Side-chain changes in a nanobody against a bacterial DUF1292 protein

The starting design was a 124-residue nanobody modelled against a largely helical face of a bacterial DUF1292 domain-containing protein, with all three of its CDR loops in contact. All structures here were computed, and effects on binding were inferred from those models without any measurement.

Target: MTNAQITIGGKEVEIVYATAMTSGYGHKKVTVELMYDGNRKSFYATTNCMPAYDAANDLEGQEKYVAFYDLIDSKIEDEVAEWLEAL

Starting nanobody: QVQLVESGGGLVQAGGSLKVSCAASGRTGIIHAMAWFRQAPGKEREFVSGIRITLITEYADSVKGRFTISRDNTKNTVSLQMDSLKPEDTAVYYCAALNRYSRSITDEEDYDYWGQGTQVTVSS

Modelled complex:
Amino acid sequence: MTNAQITIGGKEVEIVYATAMTSGYGHKKVTVELMYDGNRKSFYATTNCMPAYDAANDLEGQEKYVAFYDLIDSKIEDEVAEWLEAL
Amino acid sequence: QVQLVESGGGLVQAGGSLKVSCAASGRTGIIHAMAWFRQAPGKEREFVSGIRITLITEYADSVKGRFTISRDNTKNTVSLQMDSLKPEDTAVYYCAALNRYSRSITDEEDYDYWGQGTQVTVSS
């Protein structure tokens, strides 16, 4: 297994890529690309929790991917669940 | 694959302070969260404090304002500074690590890696 994996509804999902960009005053837009069973899809949300963002942004590689996912998980969880169910 | 080693326990008088530390080693991979649990004689083990890879923290109500958790992501270490200690804080303190993502970090059944525990005794 790769280190950048998460479990959602009993499915093991890979975080292939995650990044962030400034999205207005005091906000960051965080984007994650998930993969399950060869299917890829990107999800994004904004965060204004800058101390958590700064901690995540100081990480490298797959640790950064997991940390970025954690920042936006609560905001994208329904979309991710709907995507996984439709597969 | 992950070994957790606690240190820093001991005997202290009520109102005193102690710091316990825990280092993770081995094939650690991504440690999403590290936490402290404690078990007093005759009681169930309970969550004390946890800290995510993002450094976001959680505390049990009974320790808020007295305990401070910190984490060094480069060393995979976690520390718990315990101030204003009470006899009720007497327990074996266990370090635990969670190597997969979870929205909750307070549930002991989710943690796969555990230290051997360190005794903290608070005398009156």

Residues are numbered sequentially along each chain, with no antibody scheme. The nanobody's Ile30, in CDR1, lay against the target's Gln62, Glu63 and Val66. CDR2 residues 52 to 56 spanned target Ala52, Ala55, Leu59, Glu63, Ala67 and Asp70, and framework Asn73 also touched Leu59. From CDR3, Tyr101 and Arg103 reached target Ile6 and the helical stretch from Tyr69 to Glu77. Each round made one swap in the template, the best nanobody so far.

The first round changed threonine 54 to isoleucine in CDR2. The threonine had rested on target Ala67 and Asp70, hydrogen bonding to the latter. Predicted binding rose, and this variant became the template. Isoleucine gave up the hydrogen bond but kept both neighbours and reached target Ala52, Ala56 and Leu71. Covering that nonpolar patch probably repaid the loss.

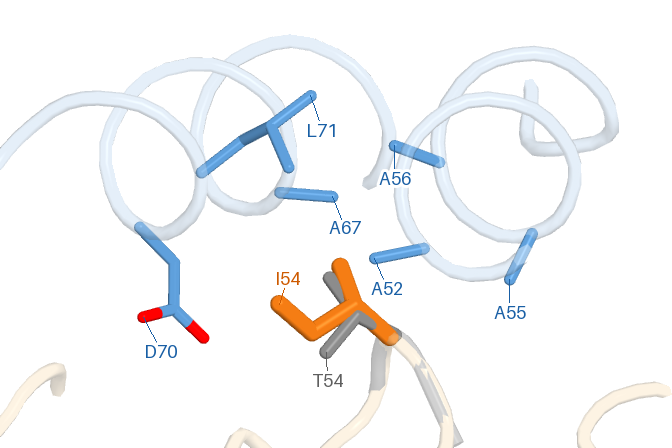
Threonine 54 to isoleucine near target Ala52, Ala56, Ala67, Asp70 and Leu71, with the old side chain gray, the new one orange and target residues blue. These views use one predicted model apiece and draw its polar contacts as dashes; the text counts only contacts that most of the models share.

Next came tyrosine 101 to methionine in CDR3. The tyrosine lay against target Ile6, Tyr69, Asp70 and Asp73, and in this template hydrogen bonded to Asp73. With methionine, the complex was expected to be less stable. The new side chain still met Ile6, Tyr69 and Asp70 but lost Asp73, suggesting that nonpolar bulk did only part of the tyrosine's job.

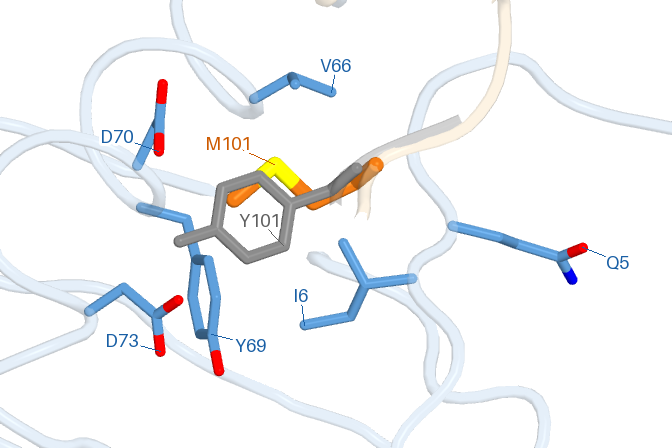
Tyrosine 101 to methionine, with target Ile6, Tyr69, Asp70 and Asp73.

Round three took leucine 55 to arginine, at a CDR2 position touching only target Ala55. According to the prediction, the nanobody became worse at holding the target. Arginine kept that contact but found no salt bridge, so its charge may have been a poor fit beside a methyl group.

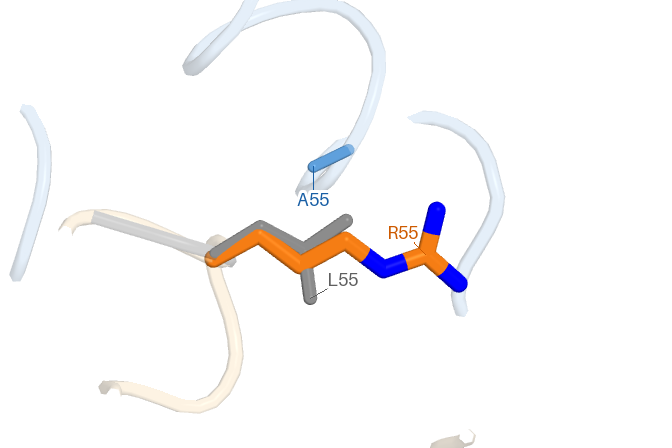
Leucine 55 to arginine beside target Ala55.

In CDR3, the swap of arginine 103 to leucine replaced a residue that formed salt bridges with target Asp73 and Glu77. This variant was predicted to bind far less strongly than the template, and could not be placed reliably on the target. Leucine cannot pair with carboxylates, which was the likely problem.

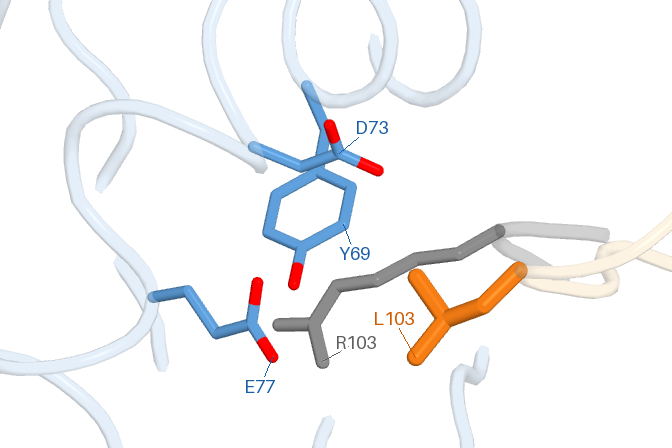
Arginine 103 to leucine, with target Tyr69, Asp73 and Glu77.

Round five changed leucine 55 to glycine, again at the contact with target Ala55. Against the template, the variant was predicted to be much the weaker binder, and its position on the target was uncertain. So small a contact hardly explained so large an effect; glycine may have loosened the CDR2 loop.

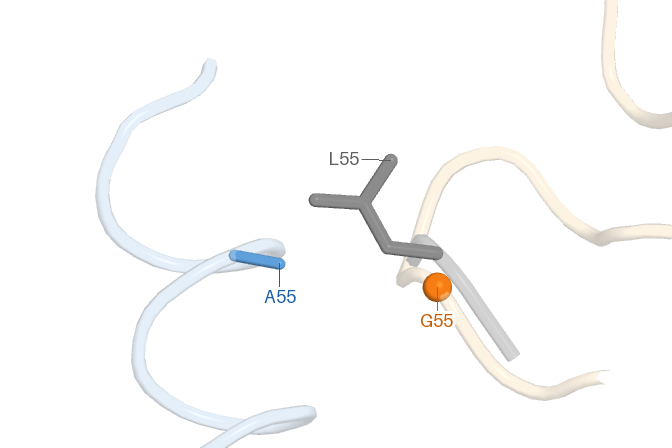
Leucine 55 to glycine beside target Ala55.

The next swap was isoleucine 30 to glutamate, where CDR1 leaned on target Gln62, Glu63 and Val66. Computed binding dropped, and no dependable arrangement of the complex emerged. A polar side chain was probably a poor substitute against Val66 and the carbon stems of its neighbours.

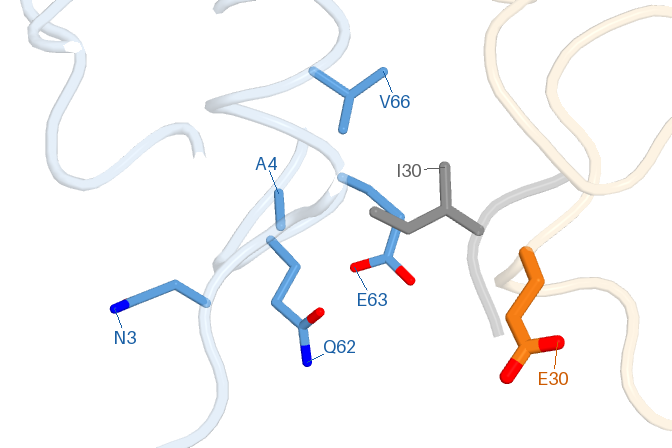
Isoleucine 30 to glutamate, with target Gln62, Glu63 and Val66.

Round seven tried isoleucine 54 to leucine, amid target Ala52, Ala56, Ala67, Asp70 and Leu71. The complex was expected to be far less stable, and the model settled on no trustworthy binding mode. Since the residues are isomers, hydrophobicity alone could not account for this. Leucine's different branching may have fitted badly, though there were no reliable contacts to show it.

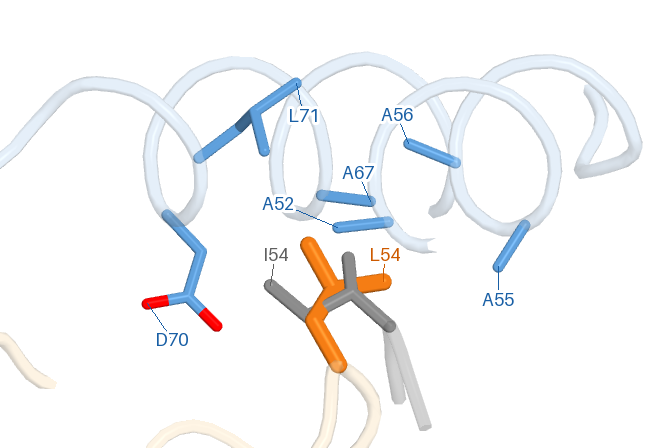
Isoleucine 54 to leucine, with target Ala52, Ala56, Ala67, Asp70 and Leu71.

Elsewhere in CDR2, arginine 52 to phenylalanine replaced the salt-bridge partner of target Asp70. In the prediction, this made the nanobody much worse at holding the target and left its placement in doubt. An uncharged ring presumably could not compensate an aspartate enclosed by the interface.

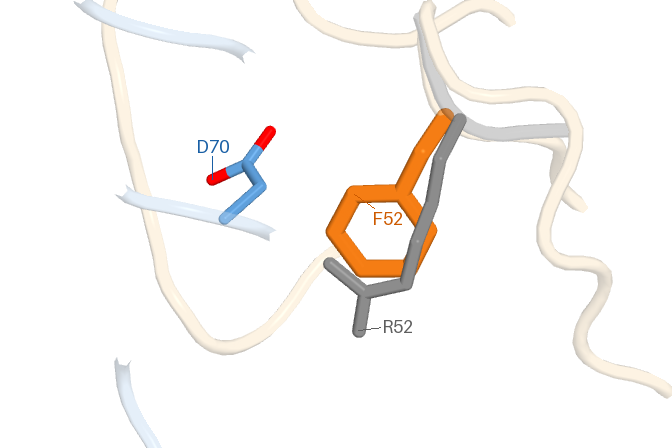
Arginine 52 to phenylalanine beside target Asp70.

Round nine changed arginine 103 to valine, opposite its salt-bridge partners, target Asp73 and Glu77. The variant was modelled as binding far less strongly than the template, without a credible docked position. Two aliphatic residues of different size had now fared alike, pointing to a need for arginine's charge, its reach, or both.

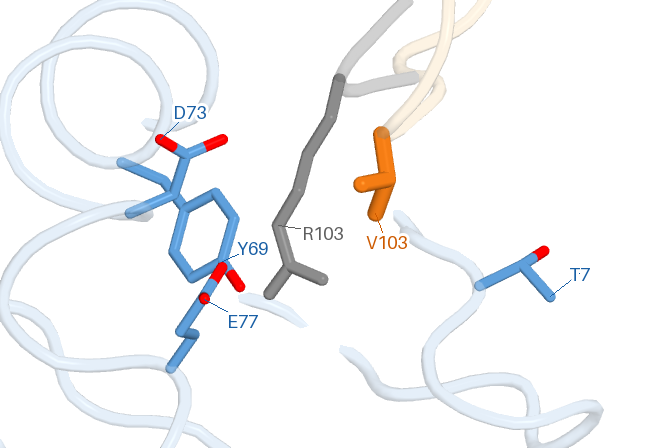
Arginine 103 to valine, with target Tyr69, Asp73 and Glu77.

Then came histidine 32 to phenylalanine in CDR1, where the histidine rested against target Asp70 in the template. The variant was predicted to be the stronger binder and became the new template, retaining Ile54. Phenylalanine kept Asp70 and added target Val66, whose methyl groups probably suited the larger, less polar ring.

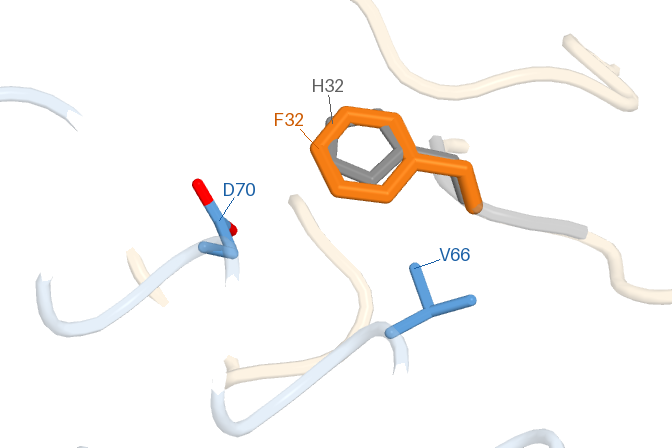
Histidine 32 to phenylalanine, with target Val66 and Asp70.

Round eleven took phenylalanine 32 to glycine, removing the ring from target Val66 and Asp70. Predicted binding fell. Glycine made no lasting contact, the nanobody's Ile54 lost target Ala56, and its Tyr101 lost a hydrogen bond to target Asp70. The ring may therefore have helped seat the neighbouring loops as well.

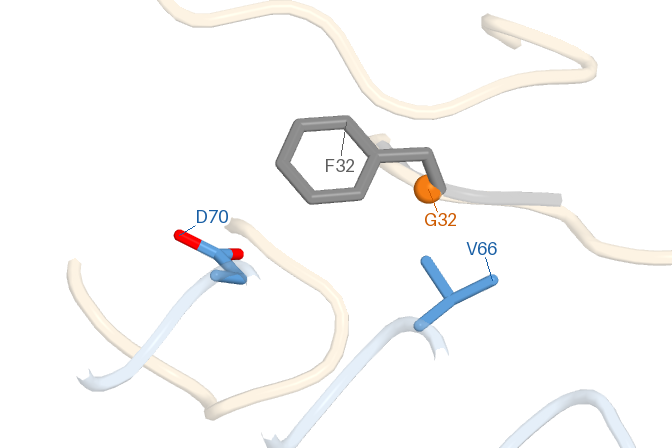
Phenylalanine 32 to glycine, with target Val66 and Asp70.

The following swap was tyrosine 101 to valine. By now the tyrosine touched target Ile6, Val66, Tyr69, Asp70 and Asp73, hydrogen bonding to both aspartates. With valine, the modelled complex was less stable. Only Ile6 and Tyr69 remained in contact, and the nanobody's Phe32 came away from target Val66. Valine apparently lacked both the length and the hydroxyl to span this site.

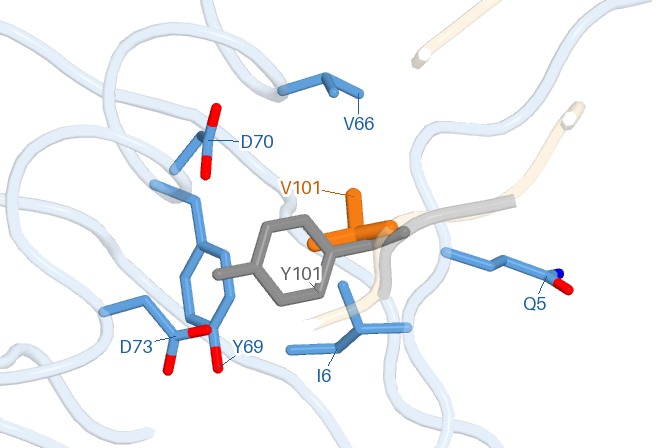
Tyrosine 101 to valine, with target Ile6, Val66, Tyr69, Asp70 and Asp73.

Round thirteen changed tyrosine 101 to arginine, among the same target residues and hydrogen bonds. According to the prediction, the nanobody became far worse at holding the target. Arginine kept Ile6 and Tyr69 and formed a salt bridge with Asp73, but lost Val66 and Asp70. The nanobody's Ile53, Ile54 and Arg103 also lost their packing against target Glu63, Ala56 and Asp73, respectively. The new charge may have competed with Arg103, and it seemed no substitute for the ring and its hydroxyl.

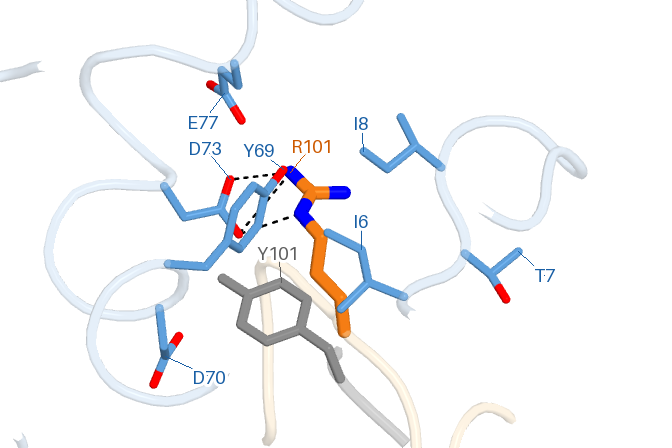
Tyrosine 101 to arginine, with target Ile6, Tyr69, Asp70, Asp73 and Glu77.

In CDR2, isoleucine 53 to leucine altered a side chain lying on target Leu59, Glu63 and Ala67. The variant was predicted to bind about as strongly as the template, which stayed unchanged. Leucine kept Leu59 and Glu63 and let go of Ala67, suggesting that this last contact mattered little.

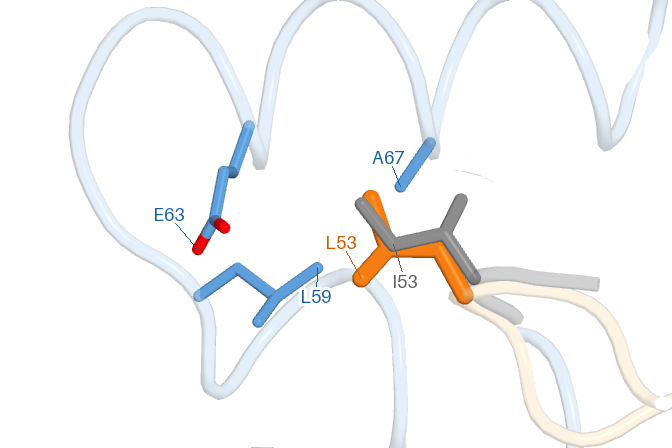
Isoleucine 53 to leucine, with target Leu59, Glu63 and Ala67.

Round fifteen tried isoleucine 30 to glutamine, at the contact with target Gln62, Glu63 and Val66. Relative to the template, the variant was expected to be much the weaker binder. The isoleucine's packing gave way to a backbone hydrogen bond with Glu63, and the nanobody's Asn73 left target Leu59. Since neutral glutamine suffered as well as glutamate, lost nonpolar contact was a likelier common cause than charge repulsion.

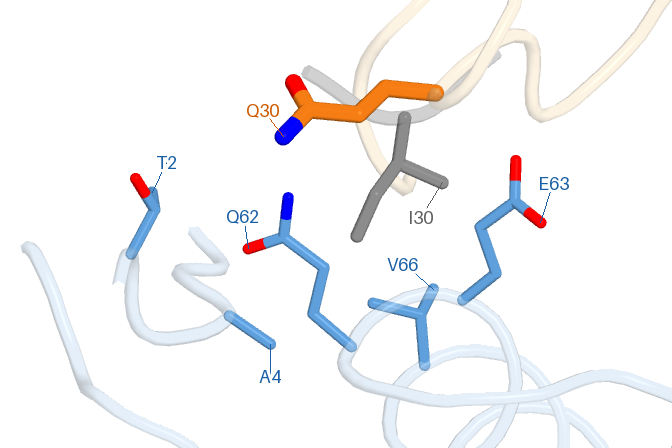
Isoleucine 30 to glutamine, with target Gln62, Glu63 and Val66.

Next, isoleucine 54 to glycine removed the side chain from among target Ala52, Ala56, Ala67, Asp70 and Leu71. Computed binding stayed about level, and the template kept isoleucine. Glycine only grazed target Ala52, Ala55, Ala56 and Ala67, while the nanobody's Ile30 lost target Val66. The contacts did not explain this tolerance. Perhaps a near-empty site cost less than an ill-fitting side chain, although leucine had been tested on an earlier template.

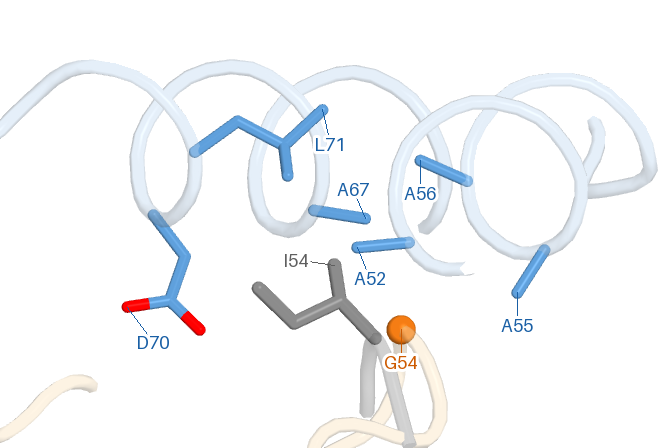
Isoleucine 54 to glycine, with target Ala52, Ala55, Ala56 and Ala67.

Round seventeen changed isoleucine 54 to tyrosine, on the same patch of target alanines, Asp70 and Leu71. The complex was predicted to be more stable, and the swap was kept. Tyrosine covered target Ala55, Ala56, Leu59, Ala67, Asp70 and Leu71, and hydrogen bonded to Asp70. It plausibly combined broad packing with the polar contact threonine had offered.

The wider interface shifted too. The nanobody's Ile30 and Asn99 gained backbone-to-backbone hydrogen bonds with target Met1, against which Ile30 also packed. Meanwhile its Ile30, Ile53 and Leu55 lost target Val66, Ala67 and Ala55, respectively, so the gain need not have been wholly local.

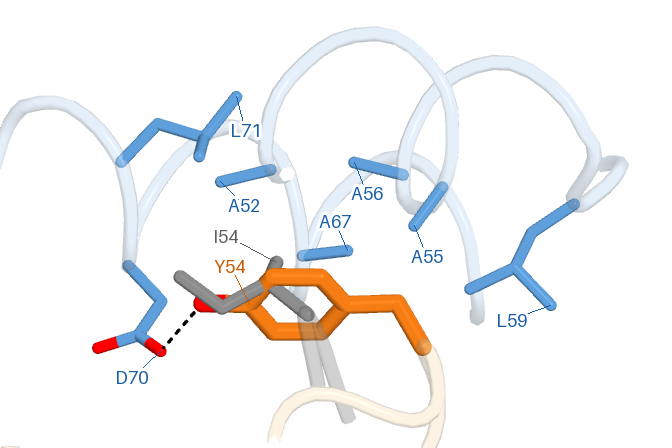
Isoleucine 54 to tyrosine, with target Ala55, Ala56, Leu59, Ala67, Asp70 and Leu71.

That variant was the best overall, differing from the start by histidine 32 to phenylalanine and threonine 54 to tyrosine. It was predicted to bind far better than the starting design, and its interface was modelled with confidence.

Final nanobody: QVQLVESGGGLVQAGGSLKVSCAASGRTGIIFAMAWFRQAPGKEREFVSGIRIYLITEYADSVKGRFTISRDNTKNTVSLQMDSLKPEDTAVYYCAALNRYSRSITDEEDYDYWGQGTQVTVSS

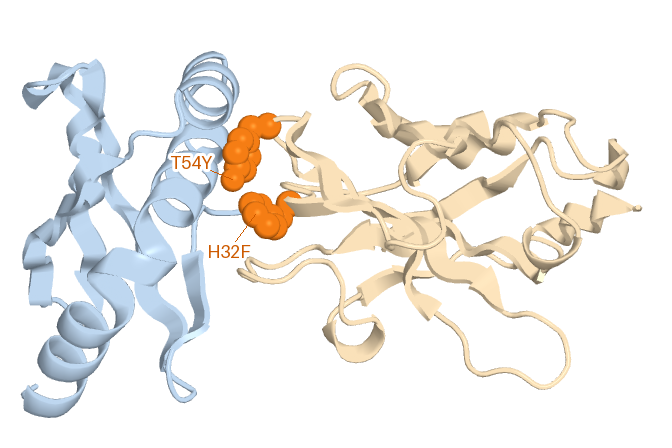
The final complex, with the target pale blue, the nanobody pale orange and the side chains that differ from the start as orange spheres.

For this target, the predictions favored arginines at nanobody positions 52 and 103, paired with target Asp70 and with Asp73 and Glu77, respectively. Between and beside those anchors they favored aromatic rings: phenylalanine at 32 over target Val66, and tyrosines at 54 and 101 that covered nonpolar surface while hydrogen bonding to aspartate. Isoleucine was preferred at 30 and leucine at 55, while 53 accepted either.

The models argued against nonpolar replacements for the arginines, polar residues at 30, glycine at 32 or 55, leucine at 54, and methionine or valine at 101. They also disfavored extra arginines at 55 and 101. Acidic as this face was, predicted binding depended on where a positive charge sat and on how well the side chains around it fitted.